Designing a nanobody against Immunity protein 51

Our target is Immunity protein 51, from Actinomycetes. The site spans a patch of strands, the neighbouring acid-rich loops and a tyrosine on a helix.

The target sequence, possibly one domain of the protein: MTPLKLVETVPGSFSLLLDAGTTQVDEAVRQLGHEPHGYFWTGIARFLVSTEAASLEGRFSYDPEAGMFCAYGKDRAALEELGALLSAVTRDEDRVRTLVADAQAAGIDLDD

The starting nanobody: QVQLVESGGALVQPGGSLRLSCAASGRTSSIRSVRWYRQAPGKEREWVAYILFKSGIILYEDSVKGRFTISRDDARNTVYLQMNSLKPEDTAVYYCAAETYSNKVPSTYWGQGTQVTVSS

Backbone model:
Amino acid sequence: MTPLKLVETVPGSFSLLLDAGTTQVDEAVRQLGHEPHGYFWTGIARFLVSTEAASLEGRFSYDPEAGMFCAYGKDRAALEELGALLSAVTRDEDRVRTLVADAQAAGIDLDD
Amino acid sequence: QVQLVESGGALVQPGGSLRLSCAASGRTSSIRSVRWYRQAPGKEREWVAYILFKSGIILYEDSVKGRFTISRDDARNTVYLQMNSLKPEDTAVYYCAAETYSNKVPSTYWGQGTQVTVSS
Repeated sequence: MTPLKLVETVPGSFSLLLDAGTTQVDEAVRQLGHEPHGYFWTGIARFLVSTEAASLEGRFSYDPEAGMFCAYGKDRAALEELGALLSAVTRDEDRVRTLVADAQAAGIDLDD
Repeated sequence: QVQLVESGGALVQPGGSLRLSCAASGRTSSIRSVRWYRQAPGKEREWVAYILFKSGIILYEDSVKGRFTISRDDARNTVYLQMNSLKPEDTAVYYCAAETYSNKVPSTYWGQGTQVTVSS
């Protein structure tokens, strides 16, 4: 799921991580008027879950910073599924453009 | 604004231990995370250890796992890096950095660094 990583931070607890500035789509994100920091990727993750992966709702929590996206919890399978979804977005400029446009049309602030 | 001051760097023999401190002052309630970095002569600054304040999640770079421990004293606004089993390869200037997020603008604040030298 590069560039995302899944880490068992303590026994039975997992963190899905993305370092800011490491994706193929970072420049496309900036061209769309966003900074590709952990807060932006949290907005993308929330939007994907709410629109395309409702079965993931409530199965993990977020703790981002500008330098890193973080989703965490005890449900490894849910975090792996989120990681696969985000990994695909990080490699696909057209996908990112569509997600940002759809979020904007829905009135959703991706950087919140 | 946040100010960070590192301390505890020293000259130590291989196998020895040191504890570094990163004391924060100013608007410390806005701090979201603290990272320790190090920079050896002629090398790029590299990430060492990381603590997220909301979740308490701690992460280590692979070469320090099991030897270094990051911890936090909330009452004193201080983050520590306990370094055990030190090797000559750990010789570097160690920096802490704190990140804040306010009004959708992230800010990073750096200390001035503390020198750790591991040699016989």

Numbering runs sequentially along each chain, with no antibody scheme. All structures and outcomes here are model predictions, and experiments might show something different.

1. We begin with asparagine in place of both Lys54 and Lys104, and the predicted verdict is destabilizing for binding. In CDR2, Lys54 hydrogen-bonds to the backbone of target Tyr62; in CDR3, Lys104 forms salt bridges with target Asp109 and Asp112. The shorter, neutral asparagines hardly reach these acidic loops.

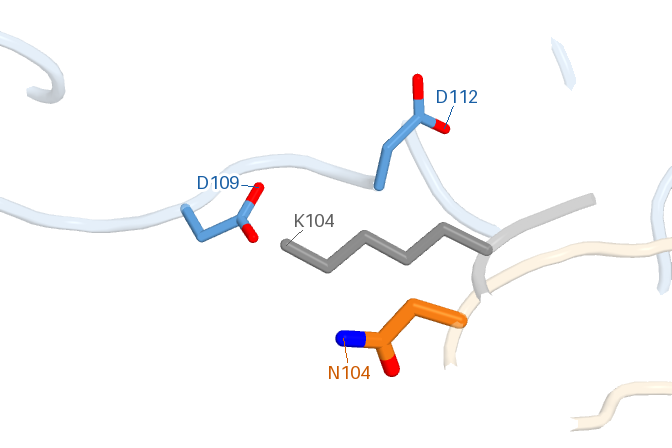
Asparagine (orange) in place of Lys104 (gray), with target Asp109 and Asp112 (blue). In every panel, a dashed line is a polar contact in that particular model; only those that persist from model to model count as bonds in the text.

2. With asparagine in place of Leu59 and glycine in place of Tyr101, modelled binding is greatly reduced. Leu59, in CDR2, rests on target Leu17 and Met68, and Tyr101, in CDR3, on target Tyr39. The variant cannot be placed reliably, perhaps because both substitutions remove nonpolar surface.

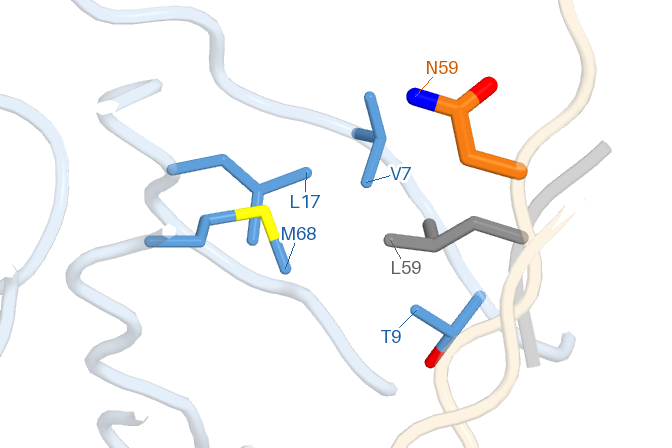
Asparagine in place of Leu59, with target Leu17 and Met68.

3. The computed verdict on isoleucine in place of both Arg32 and Arg35 is much weaker binding. Of these CDR1 residues, Arg32 only grazes target Tyr39, while Arg35 pairs with target Glu65. Isoleucine cannot supply that charge, and no dependable binding mode emerges.

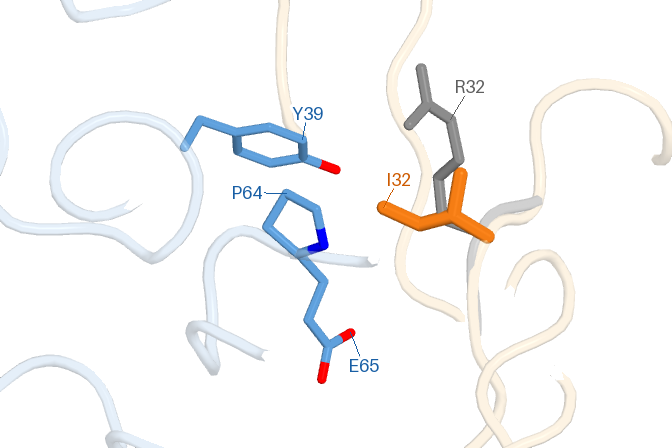
Isoleucine in place of Arg32, overlaid on the earlier pose, with target Tyr39 and Glu65.

4. Histidine in place of Ser33, with glutamate in place of Tyr101, is predicted to be beneficial. His33, in CDR1, keeps serine's hydrogen bond to target Glu65 and adds packing. Glu101 hydrogen-bonds to target Tyr39 and the Ala66 backbone, whereas tyrosine reached the target's Asp111 backbone. The nanobody shifts, and its Arg35 changes partner from target Glu65 to Asp19. This becomes the running best.

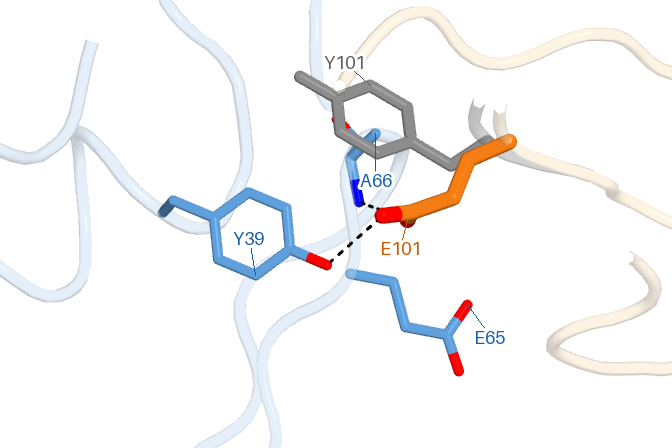
Glutamate in place of Tyr101, old binder overlaid on the new pose, with target Tyr39 and Ala66.

5. With serine in place of His33 and arginine in place of Glu101, interaction is expected to be disfavoured. Arg101 finds a salt bridge with target Asp112, but glutamate's hydrogen bonds go, the pose shifts, and the binder's Arg35 loses target Asp19.

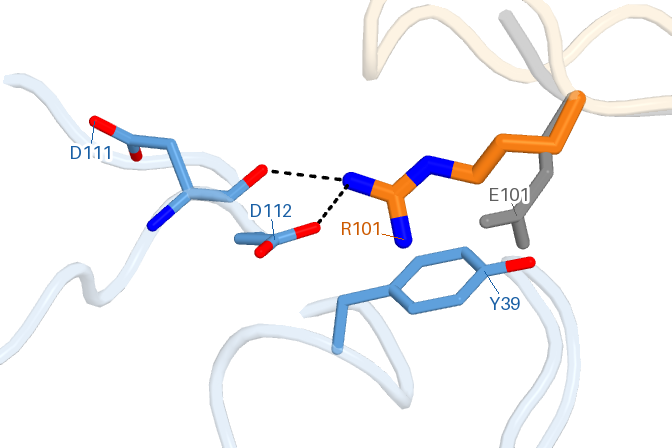
Arginine in place of Glu101, old binder overlaid on the new pose, with target Tyr39 and Asp112.

6. Valine in place of Leu59 and serine in place of Glu101 weaken predicted binding sharply. Leu59 now covers target Val7, Thr9 and Leu17, and Glu101 holds target Tyr39. Both replacements may be too short, and the variant has no convincing placement.

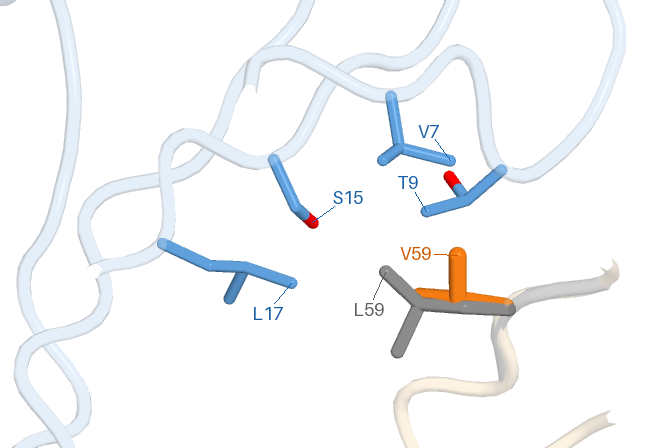
Valine in place of Leu59, overlaid on the earlier pose, with target Val7, Thr9 and Leu17.

7. This step puts tyrosine in place of Arg32 and phenylalanine in place of Ser55, and is computed to be strongly destabilizing for binding. Arg32 lies against target Glu65, and Ser55, in CDR2, hydrogen-bonds to target Asp63. Aromatic rings may suit these acids poorly, but the variant's position is too uncertain to tell.

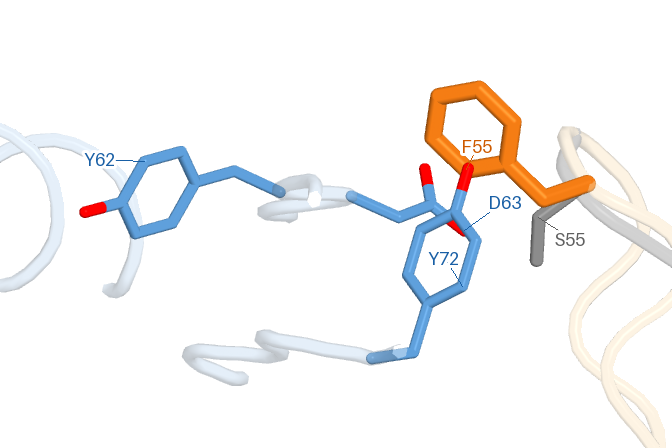
Phenylalanine in place of Ser55, overlaid on the earlier pose, with target Asp63 and Tyr72.

8. With lysine in place of Ser55 and tyrosine in place of Glu101, predicted binding falls steeply. The side chains that hydrogen-bond to target Asp63 and Tyr39 are both replaced, and the model cannot settle on an arrangement.

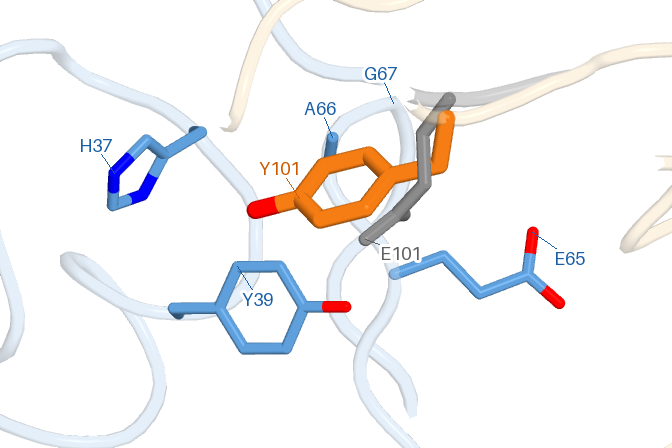
Tyrosine in place of Glu101, overlaid on the earlier pose, with target Tyr39 and Ala66.

9. The verdict on arginine in place of Ser55 and valine in place of Glu101 is far poorer modelled binding. Again the placement is unreliable. Valine cannot reproduce glutamate's hydrogen bonds, and a positive charge near target Asp63 apparently does not compensate.

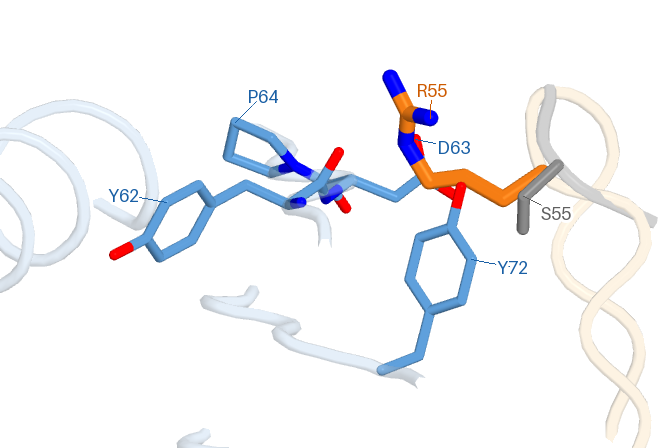
Arginine in place of Ser55, overlaid on the earlier pose, with target Asp63 and Tyr72.

10. For predicted binding, phenylalanine in place of Leu59 with isoleucine in place of Glu99 is beneficial. Phe59 keeps leucine's partners and adds target Ser15. Glu99, in CDR3, hydrogen-bonds to the backbone of target Gly67 but sits near target Glu65; isoleucine scarcely contacts either. Relief of charge repulsion may help, though the substitutions are not separated. Both enter the running best.

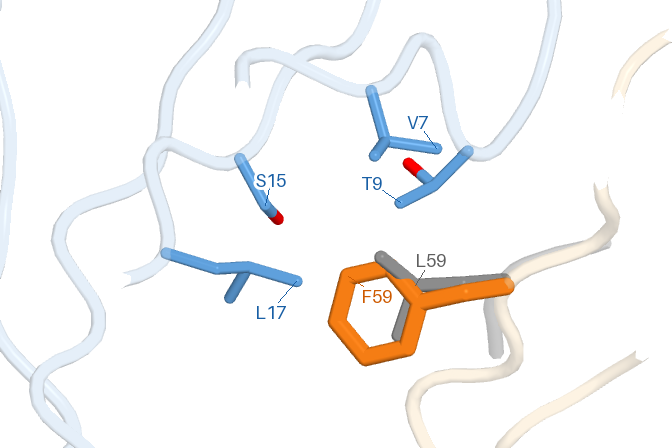
Phenylalanine in place of Leu59, with target Val7, Thr9, Ser15 and Leu17.

11. With isoleucine in place of Ser55 and tyrosine in place of Phe59, the modelled interaction is disfavoured. Tyr59 gains a hydrogen bond to target Ser15, while Ile55 trades the bond to target Asp63 for packing on that residue and target Tyr72. Covering an acid with hydrocarbon may outweigh the gain.

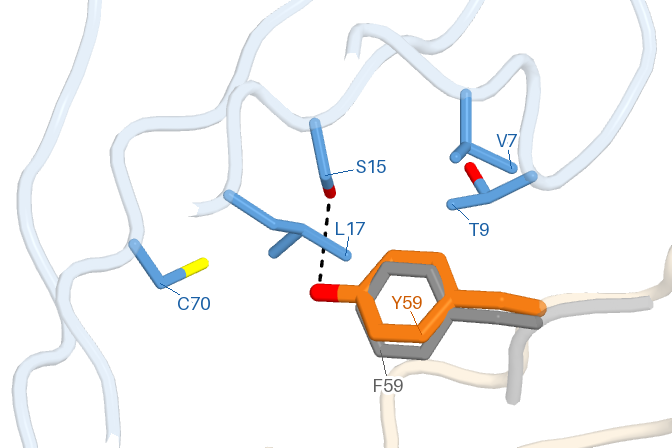
Tyrosine in place of Phe59, with target Ser15 and Leu17.

12. Leucine in place of Phe59 and tyrosine in place of Glu101 are expected to weaken binding greatly. No trustworthy pose remains. Leucine served earlier, so suspicion falls on losing glutamate's bonds to target Tyr39 and Ala66. Yet the starting design accommodates Tyr101, so context probably matters.

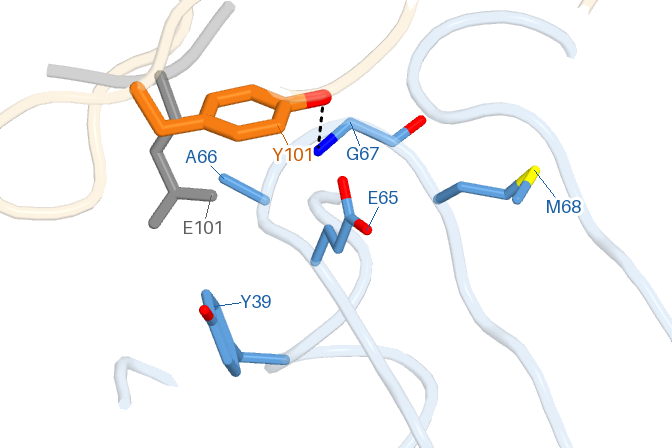
Tyrosine in place of Glu101, with target Tyr39 and Ala66.

13. This step puts leucine in place of Phe59 and tyrosine in place of Pro106, and is predicted to stabilize binding. Leucine gives up target Ser15. In CDR3, Tyr106 keeps proline's contacts with target Ala66 and Gly67, reaches target Ala20 and hydrogen-bonds to the target's Gly21 backbone. These small residues plausibly leave room for a ring. The binder's Tyr50 also gains a bond to target Asp19. Both substitutions pass into the running best.

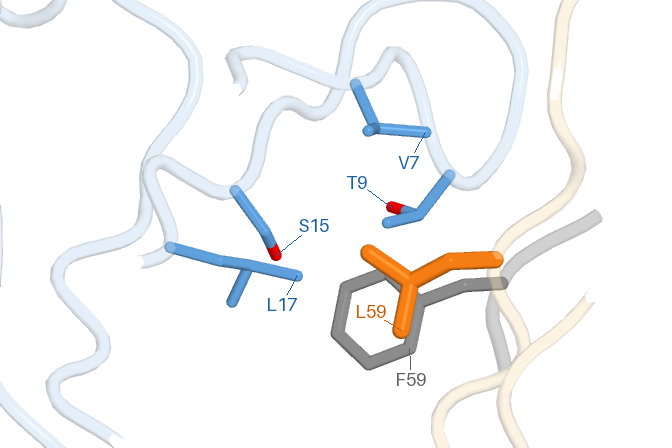
Leucine in place of Phe59, with target Val7, Thr9, Ser15 and Leu17.

14. With histidine in place of Arg35 and arginine in place of Lys54, computed binding is greatly reduced. Arg54 keeps lysine's salt bridge to target Asp63 and adds target Glu65. But His35 loses the bridge to target Asp19, and the binder's His33 its bond to Glu65, probably the larger costs.

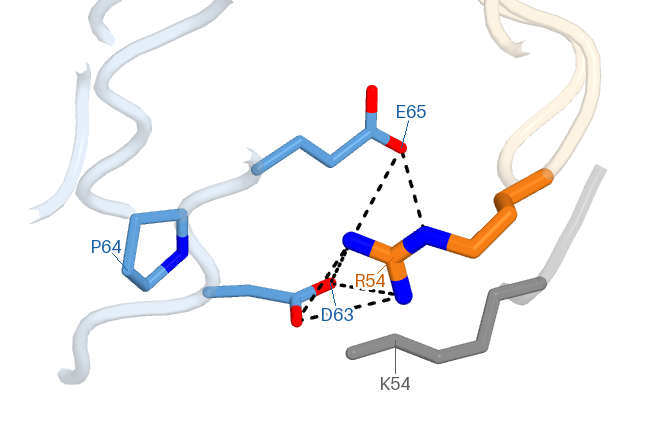
Arginine in place of Lys54, with target Asp63 and Glu65.

15. The predicted verdict on arginine in place of His33 and lysine in place of Glu101 is much weaker binding. The hydrogen-bond partners of target Glu65 and Tyr39 are both replaced, and no clear docking results, despite the added positive charge.

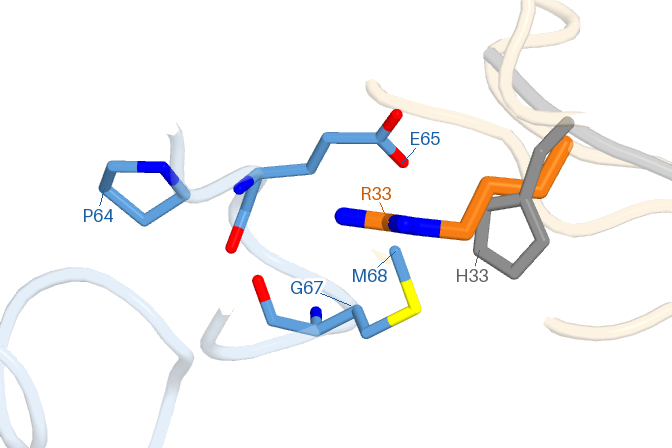
Arginine in place of His33, overlaid on the earlier pose, with target Glu65 and Met68.

16. Arginine in place of Lys54, with valine in place of Leu59, is detrimental to modelled binding. This time Arg54 loses the salt bridge to target Asp63, and the shorter Val59 no longer reaches target Thr9. Either loss could contribute.

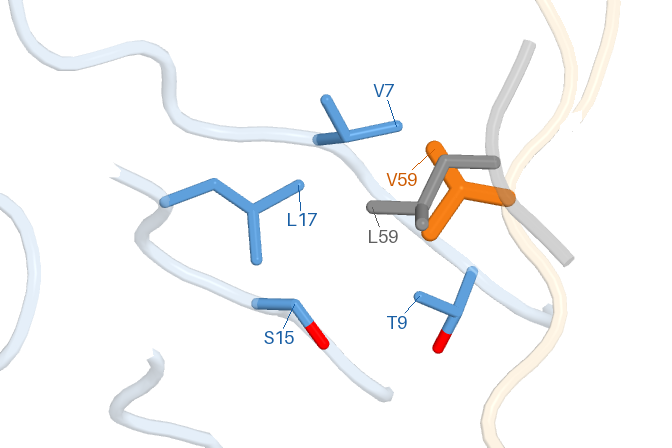
Valine in place of Leu59, with target Val7, Thr9 and Leu17.

17. With tyrosine in place of Glu101 and serine in place of Tyr106, interaction is expected to be strongly disfavoured. Both original side chains press on target Ala66 and hydrogen-bond to the target's backbone. Without them, the nanobody's position is uncertain.

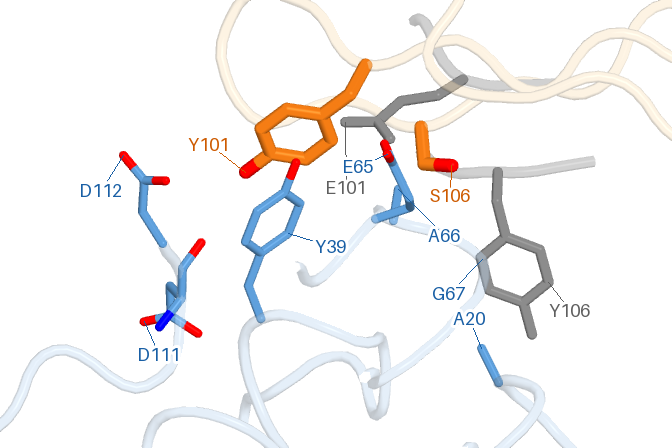
Tyrosine in place of Glu101 and serine in place of Tyr106, with target Ala20, Tyr39 and Ala66.

18. Arginine in place of Lys104 and lysine in place of Tyr106 weaken predicted binding severely. Arg104 keeps the bridge to target Asp112 and adds a hydrogen bond to target Tyr39. Lys106 loses target Ala20 and Gly21, making the missing tyrosine the likelier cause.

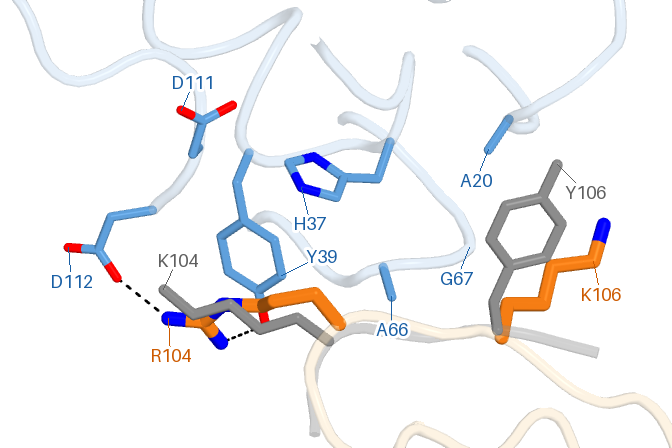
Arginine in place of Lys104 and lysine in place of Tyr106, with target Ala20, Tyr39 and Asp112.

The overall best comes from step 13. It differs from the start by His33, Ile99, Glu101 and Tyr106, and is predicted to bind far better, with a confidently modelled interface.

Its sequence: QVQLVESGGALVQPGGSLRLSCAASGRTSSIRHVRWYRQAPGKEREWVAYILFKSGIILYEDSVKGRFTISRDDARNTVYLQMNSLKPEDTAVYYCAAITESNKVYSTYWGQGTQVTVSS

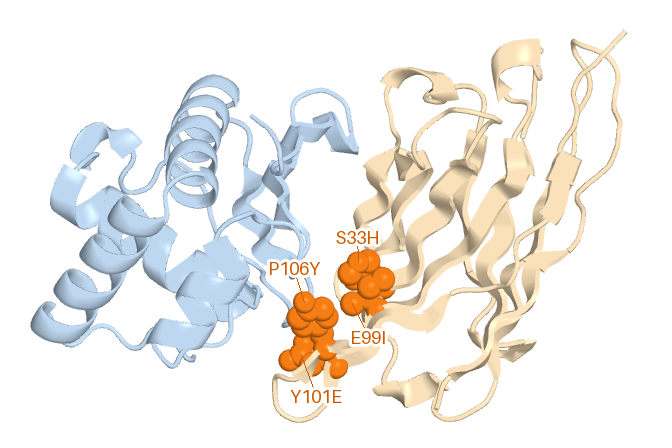
The final complex, target pale blue and binder pale orange, with side chains that differ from the start as orange spheres.

So what does this target want? The predictions favor positive side chains at particular places: binder Arg35, Lys54 and Lys104 facing target Asp19, Asp63 and Asp112, respectively. On the strands they favor nonpolar cover, with leucine or phenylalanine at binder position 59 over target Val7, Thr9 and Leu17, supported by binder Trp47, Tyr50 and Leu52. They also favor binder His33 bonding to target Glu65, binder Glu101 linking target Tyr39 and Ala66, an uncharged residue at binder position 99, and binder Tyr106 reaching target Ala20 and Gly21.

They argue against shrinking binder residue 59, putting bulk at 55, giving up Arg35 or Tyr106, or assuming that an acidic site rewards positive charge everywhere, particularly at binder position 101. Since the substitutions come in pairs, each single-position preference remains an inference.